# Shaping a minibinder against a Rhodobacter arylsulfate sulfotransferase

The target is an arylsulfate sulfotransferase from an unclassified Rhodobacter, possibly just one domain of it: MKIQKKHSLNLRGHQTSVSLEPQFWQAFKYIADQKQIGINALASEIDEGRVPQAGLASSIRLYVLTHYQKRAT

The starting design is an 80-residue minibinder: SEEEDEEEDLEELLILMQILLEMADSPDPDFKEVVKNILEYYRKRLPGLKPDSPRYSIVKEIVEIAERIIEIIEREMQEQ

The site on the target is mostly helical. One stretch carries Q23, F24 and A27, and another runs from S58 to A72, mixing nonpolar residues such as L62 and L65 with polar ones such as Q69 and R71. Loop residues, including K2, E21 and A54, complete the surface.

Every structure and binding effect described here is computed, not measured. Each trial alters the running best, beginning with the starting design, which has no reliably predicted position on the target. Substitutions always refer to the binder.

## Trial 1: E22K and I38Q

Together, E22K in helix 1 and I38Q in helix 2 rank worse than the start. One reverses a charge and the other makes a nonpolar position polar. Neither design docks convincingly, so contacts cannot explain the result, and the pair is dropped.

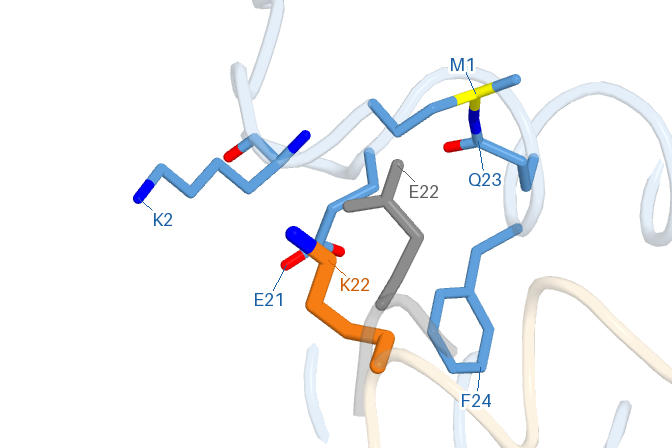
E22K near target M1, K2, E21, Q23 and F24, with the old side chain in gray, the new one in orange and target residues in blue. These views use one predicted model apiece and draw its polar contacts as dashes; some don't hold up in repeat predictions, and the text doesn't count them.

## Trial 2: Q18G

Q18G, in helix 1, leaves the ranking about where it was. With or without this side chain, the binder's placement is uncertain. The start remains the running best.

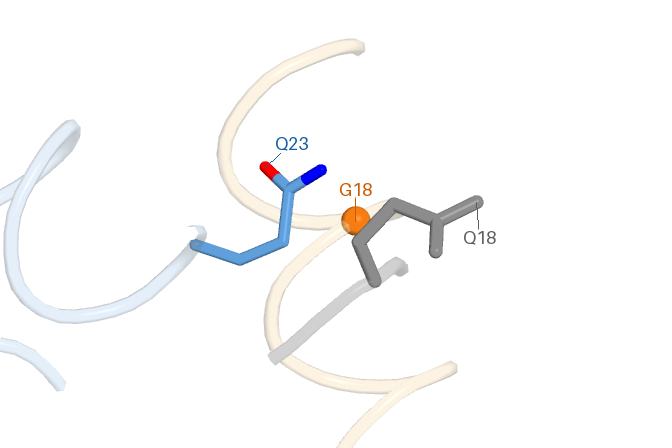
Q18G beside target Q23.

## Trial 3: Y41I

Y41I, in helix 2, is predicted to strengthen binding and is kept. The binder now settles into a credible pose, with I41 resting against target A72. A compact, branched hydrocarbon may fit against this small residue more easily than a long tyrosine with a polar tip.

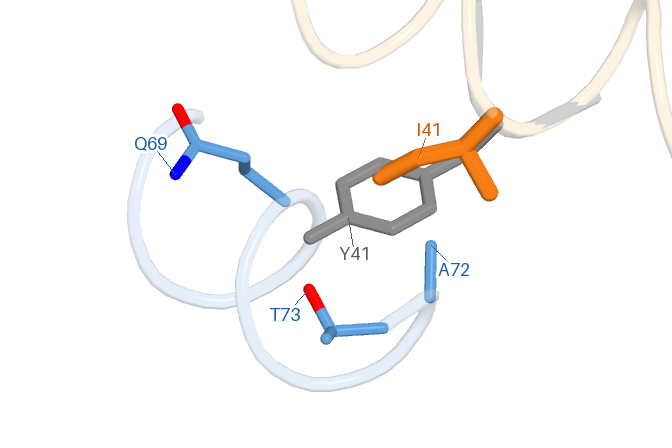
Y41I with target Q69, A72 and T73.

## Trial 4: E7R, Q18G and M23L

The helix 1 substitutions E7R, Q18G and M23L outperform the running best by a wide margin in silico, and all are carried forward.

Position 7 has no lasting contact before or after, and position 18 only grazes target Q23 either way. Binder L23 touches target F24 and L65 more lightly than methionine did. Elsewhere, binder E12 leaves target Y68, while binder E22 moves off target K2 to lie against F24 and hydrogen-bond to the target backbone at Q23 and F24. This reseating of helix 1 may explain the gain, but no single substitution can take the credit.

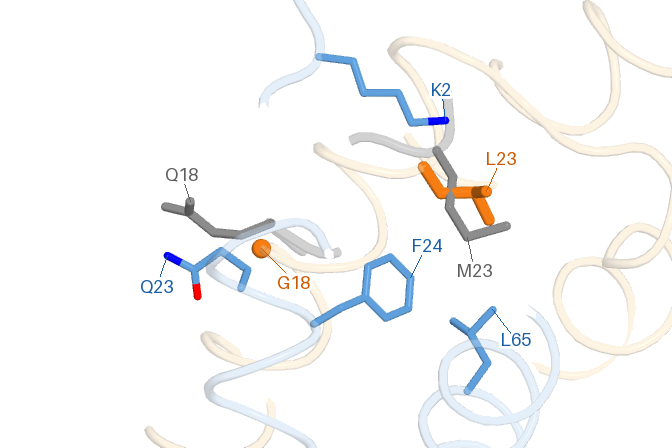
M23L and Q18G with target K2, Q23, F24 and L65.

## Trial 5: V34R and N37R

With V34R and N37R in helix 2, the predicted effect is strongly negative, and neither is kept. Binder V34 sits among target L62, L65 and Q69, whereas arginine retains only L62 and adds a hydrogen bond to target T66. Binder R37 still touches target Q69 but lacks asparagine's hydrogen bond to it, and binder E22 loses hold of target F24. Long, charged side chains probably suit this partly nonpolar surface poorly, though their separate effects are unknown.

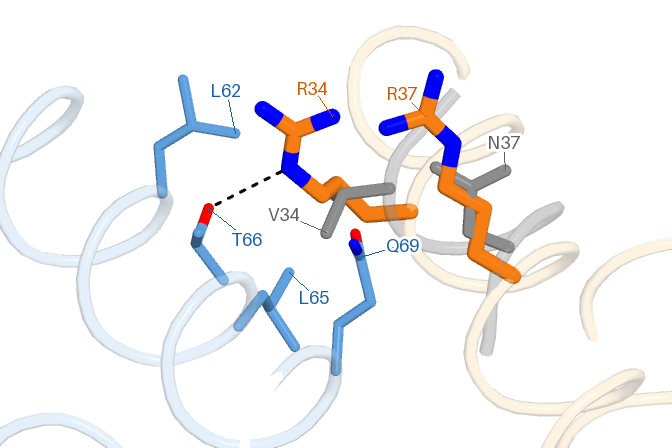
V34R and N37R facing target L62, L65, T66 and Q69.

## Trial 6: I19L

I19L, in helix 1, underperforms in silico and is set aside. Binder I19 nestles against target Q23, F24, L65 and Y68, and leucine additionally reaches A27 and V64. However, binder I15 loses target A27, and binder E22 loses its hydrogen bonds to the target backbone. The cost may lie in how the differently branched side chain shifts its present neighbors.

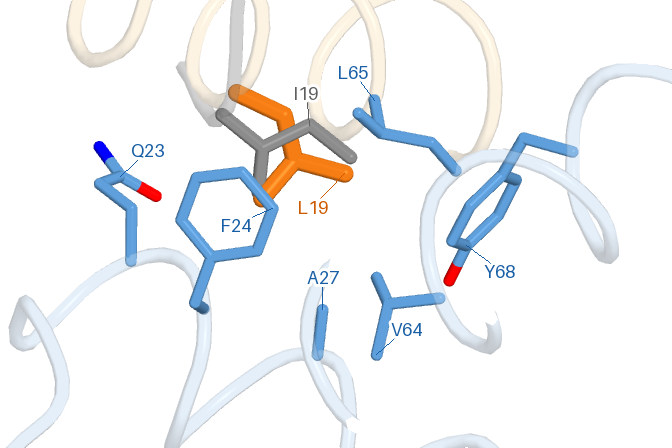
I19L among target Q23, F24, A27, V64, L65 and Y68.

## Trial 7: I19L and I38V

Pairing I19L with I38V in helix 2 ranks far worse, so the running best stands. Binder I15 and E22 suffer the same losses as before, and position 19 no longer reaches target Y68. Binder V38 still meets target Q69, as isoleucine did. Since I19L alone costs less, trimming position 38 seems to add to the penalty, perhaps through a looser fit.

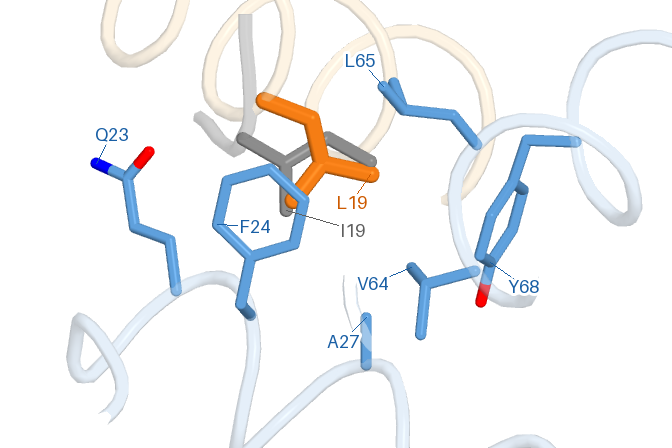
I19L with target Q23, F24, A27, V64, L65 and Y68.

## Trial 8: I41M

I41M is predicted to weaken binding greatly and is rejected. Methionine keeps the helix 2 contact with target A72 and adds target Q69, so the contacts do not explain the drop. As tyrosine also trails isoleucine here, the position may prefer a shorter side chain that branches near the backbone.

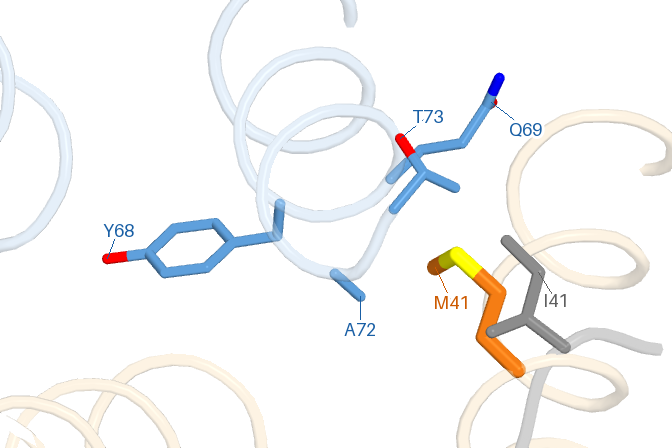
I41M beside target Y68, Q69, A72 and T73.

## Trial 9: I15F

I15F, in helix 1, is inferior by the score, and isoleucine stays. Binder I15 lies against target A27, Y30 and Y68. Phenylalanine keeps these partners and extends to target Q26. No lost contact accounts for the result, although a rigid ring may fit awkwardly beside the target's tyrosines.

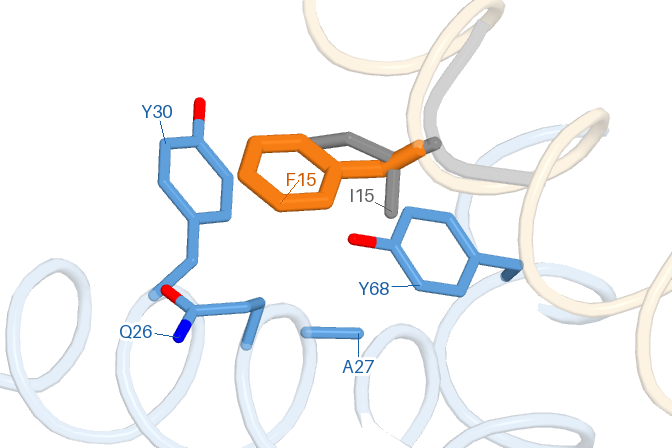
I15F with target Q26, A27, Y30 and Y68.

## Trial 10: I15V

I15V ranks worse than the running best and is discarded. Valine, one carbon smaller, still touches target A27 and Y68 but falls short of Y30. Taken with phenylalanine, this suggests that isoleucine offers a useful middle size.

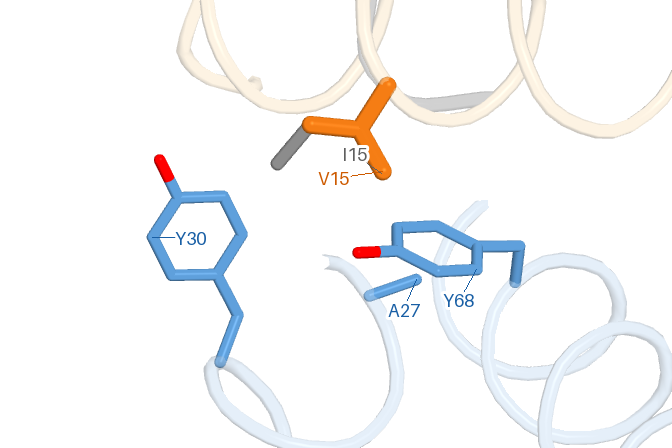
I15V with target A27, Y30 and Y68.

## Trial 11: E12P and I15V

Combining E12P and I15V in helix 1 has a large negative predicted effect, and both are dropped. Binder E12 leans on target Y30 and forms a salt bridge with target R71, whereas proline touches only target Y68. Binder V15 again misses target Y30, and binder N37 loses its hydrogen bond to target Q69. The fall exceeds that of I15V alone, plausibly because proline removes the charge pairing and may also strain the helix.

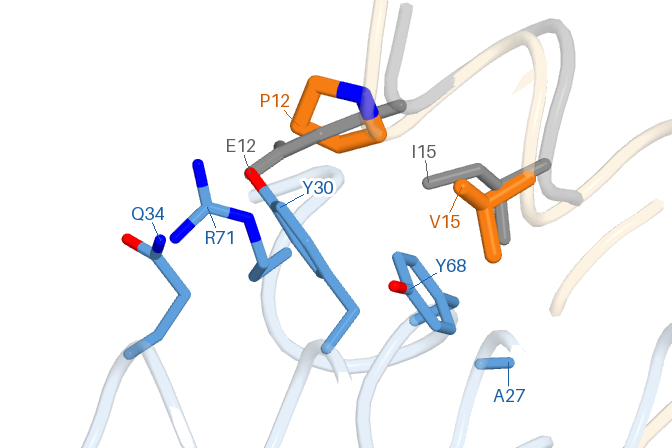
E12P and I15V near target A27, Y30, Q34, Y68 and R71.

## Trial 12: E12L

E12L underperforms badly in silico, so glutamate stays. Leucine gives up target Y30 and R71 and merely brushes target L65 and Y68. Binder E8 picks up a salt bridge to target R71 without rescuing the design. Because leucine is comfortable in helices, the missing acid at position 12 is the likeliest weakness it shares with proline.

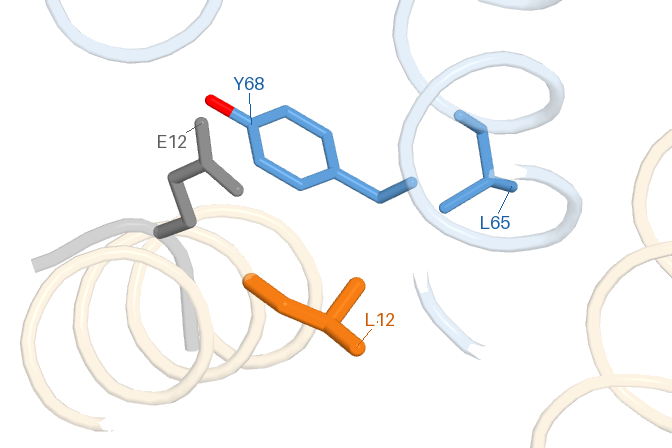
E12L near target L65 and Y68, with the old binder laid onto the new pose.

## Trial 13: D30I

D30I, in helix 2, is superior by the score and joins the running best. Aspartate has no stable partner on the target, while isoleucine lightly touches target A54 and L62. Binder F31 gains target S58, binder V34 gains target T66 and binder E22 regains target K2, though binder I15 loses target A27. Removing a charge at the rim may let helix 2 settle closer.

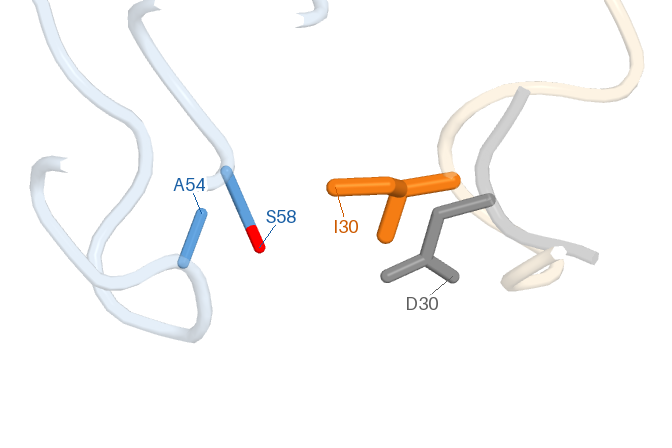
D30I near target A54 and S58.

## Trial 14: E22A and Y42M

E22A in helix 1 and Y42M in helix 2 are together predicted to strengthen binding, and both are kept.

Binder E22 hydrogen-bonds to the target backbone but also holds its negative charge close to target E21. Alanine gives up those bonds and removes the like-charge pairing, while still touching target E21, Q23 and F24. Binder M42 meets target A72 more faintly than tyrosine did, binder R45 loses its hydrogen bond to that residue's backbone, and binder I19 gains target V64. Relief of repulsion may outweigh the lost bonds, but the trial does not separate the substitutions.

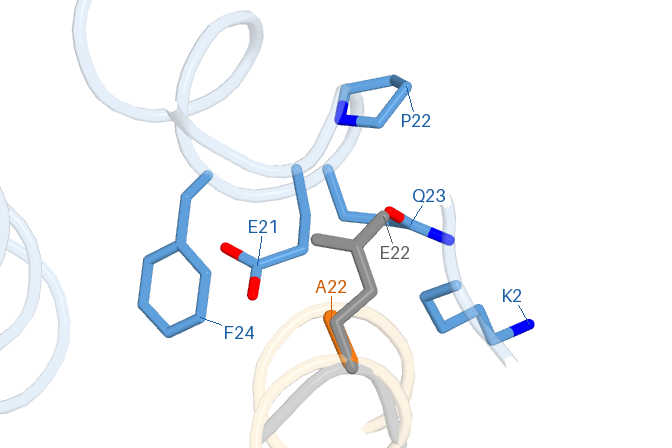
E22A with target K2, E21, P22, Q23 and F24.

## Trial 15: I19L

On the updated running best, I19L has a roughly neutral predicted effect and is not adopted. Leucine keeps target Q23, F24, V64 and L65 and adds Y68, while binder A22 loses target Q23 and binder D25 slips from target K2. In trial 6 this substitution disrupted the hydrogen bonds of binder E22. With alanine there, those bonds are already gone, which may be why the penalty disappears.

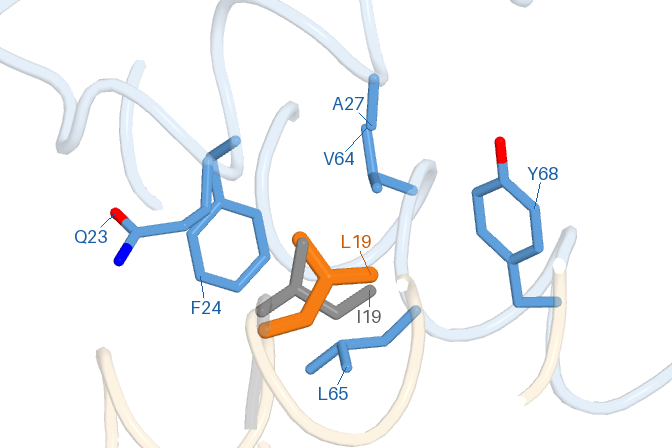
I19L surrounded by target Q23, F24, A27, V64, L65 and Y68.

## Trial 16: L23I

L23I, in helix 1, ranks about the same, and leucine stays. Either side chain rests on target F24, and an added contact between binder V34 and target T66 brings no evident benefit. The target's ring seems to accept both nonpolar shapes.

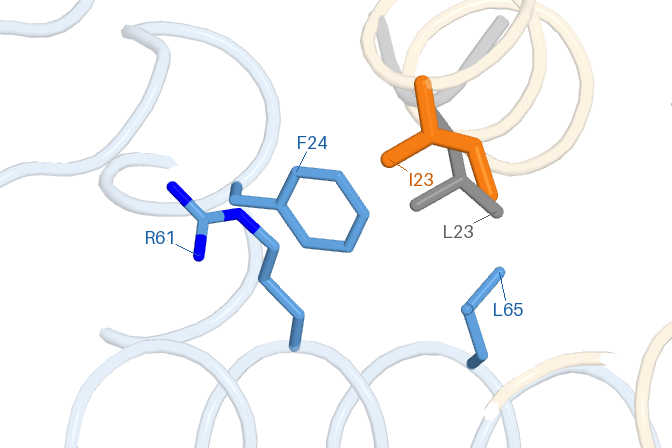
L23I with target F24, R61 and L65.

## Trial 17: I30T

I30T is about level by the score, leaving the running best unchanged. Threonine trades faint contacts with target A54 and L62 for a faint one with S58, and binder L23 loses target F24. That a small polar residue does as well suggests that the gain in trial 13 owes more to removing aspartate than to adding hydrophobic surface.

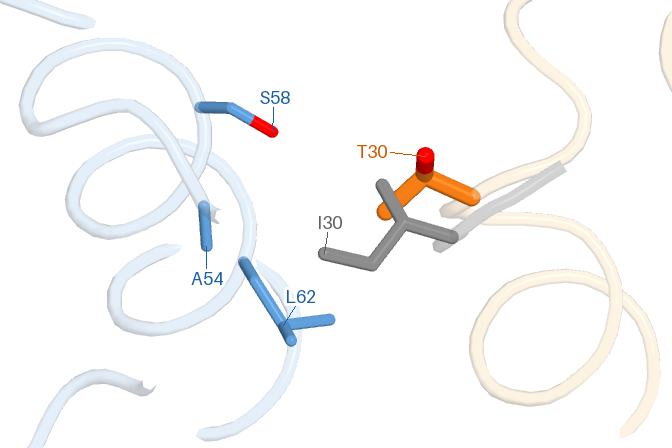
I30T near target A54, S58 and L62.

## What this target wants from a binder

The overall best is the design from trial 14, which ranks far better than the start and has a confidently predicted interface. It carries E7R, Q18G, E22A, M23L, D30I, Y41I and Y42M.

Its sequence is: SEEEDEREDLEELLILMGILLALADSPDPIFKEVVKNILEIMRKRLPGLKPDSPRYSIVKEIVEIAERIIEIIEREMQEQ

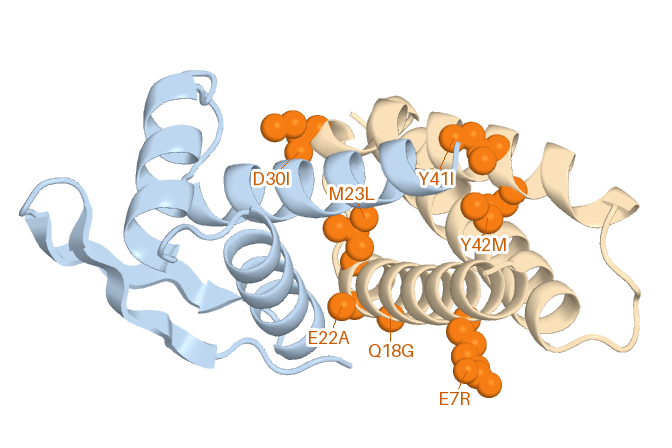
The whole final complex, with the target in pale blue, the binder in pale orange and side chains that differ from the start as orange spheres.

The predictions favor a nonpolar face spread across two binder helices. On helix 1, I15 meets target Y68, I19 covers target Q23, F24, V64 and L65, and L23 rests on target F24. On helix 2, F31 (never varied) lies against target S58, R61, L62 and L65, V34 against target L62, L65 and Q69, I38 against target Q69, and I41 against target A72. Isoleucine is the preferred residue among those tried at 15, 41 and probably 38. Either leucine or isoleucine serves at 19 and 23 in the final background.

Around that face, the predictions favor glutamate at binder position 12, which joins binder E8 in pairing with target R71. Binder N37 hydrogen-bonds to target Q69, and binder D25 to the backbone of target K2. Position 30 does better uncharged, and a small neutral residue appears to suit position 22, next to target E21.

The changes to avoid, by these predictions, are removing the acid at 12, enlarging or shrinking 15, placing tyrosine or methionine at 41, and putting arginines at 34 and 37 together. A side chain that reaches more of the target does not necessarily rank better, and its effect can depend on the rest of the binder.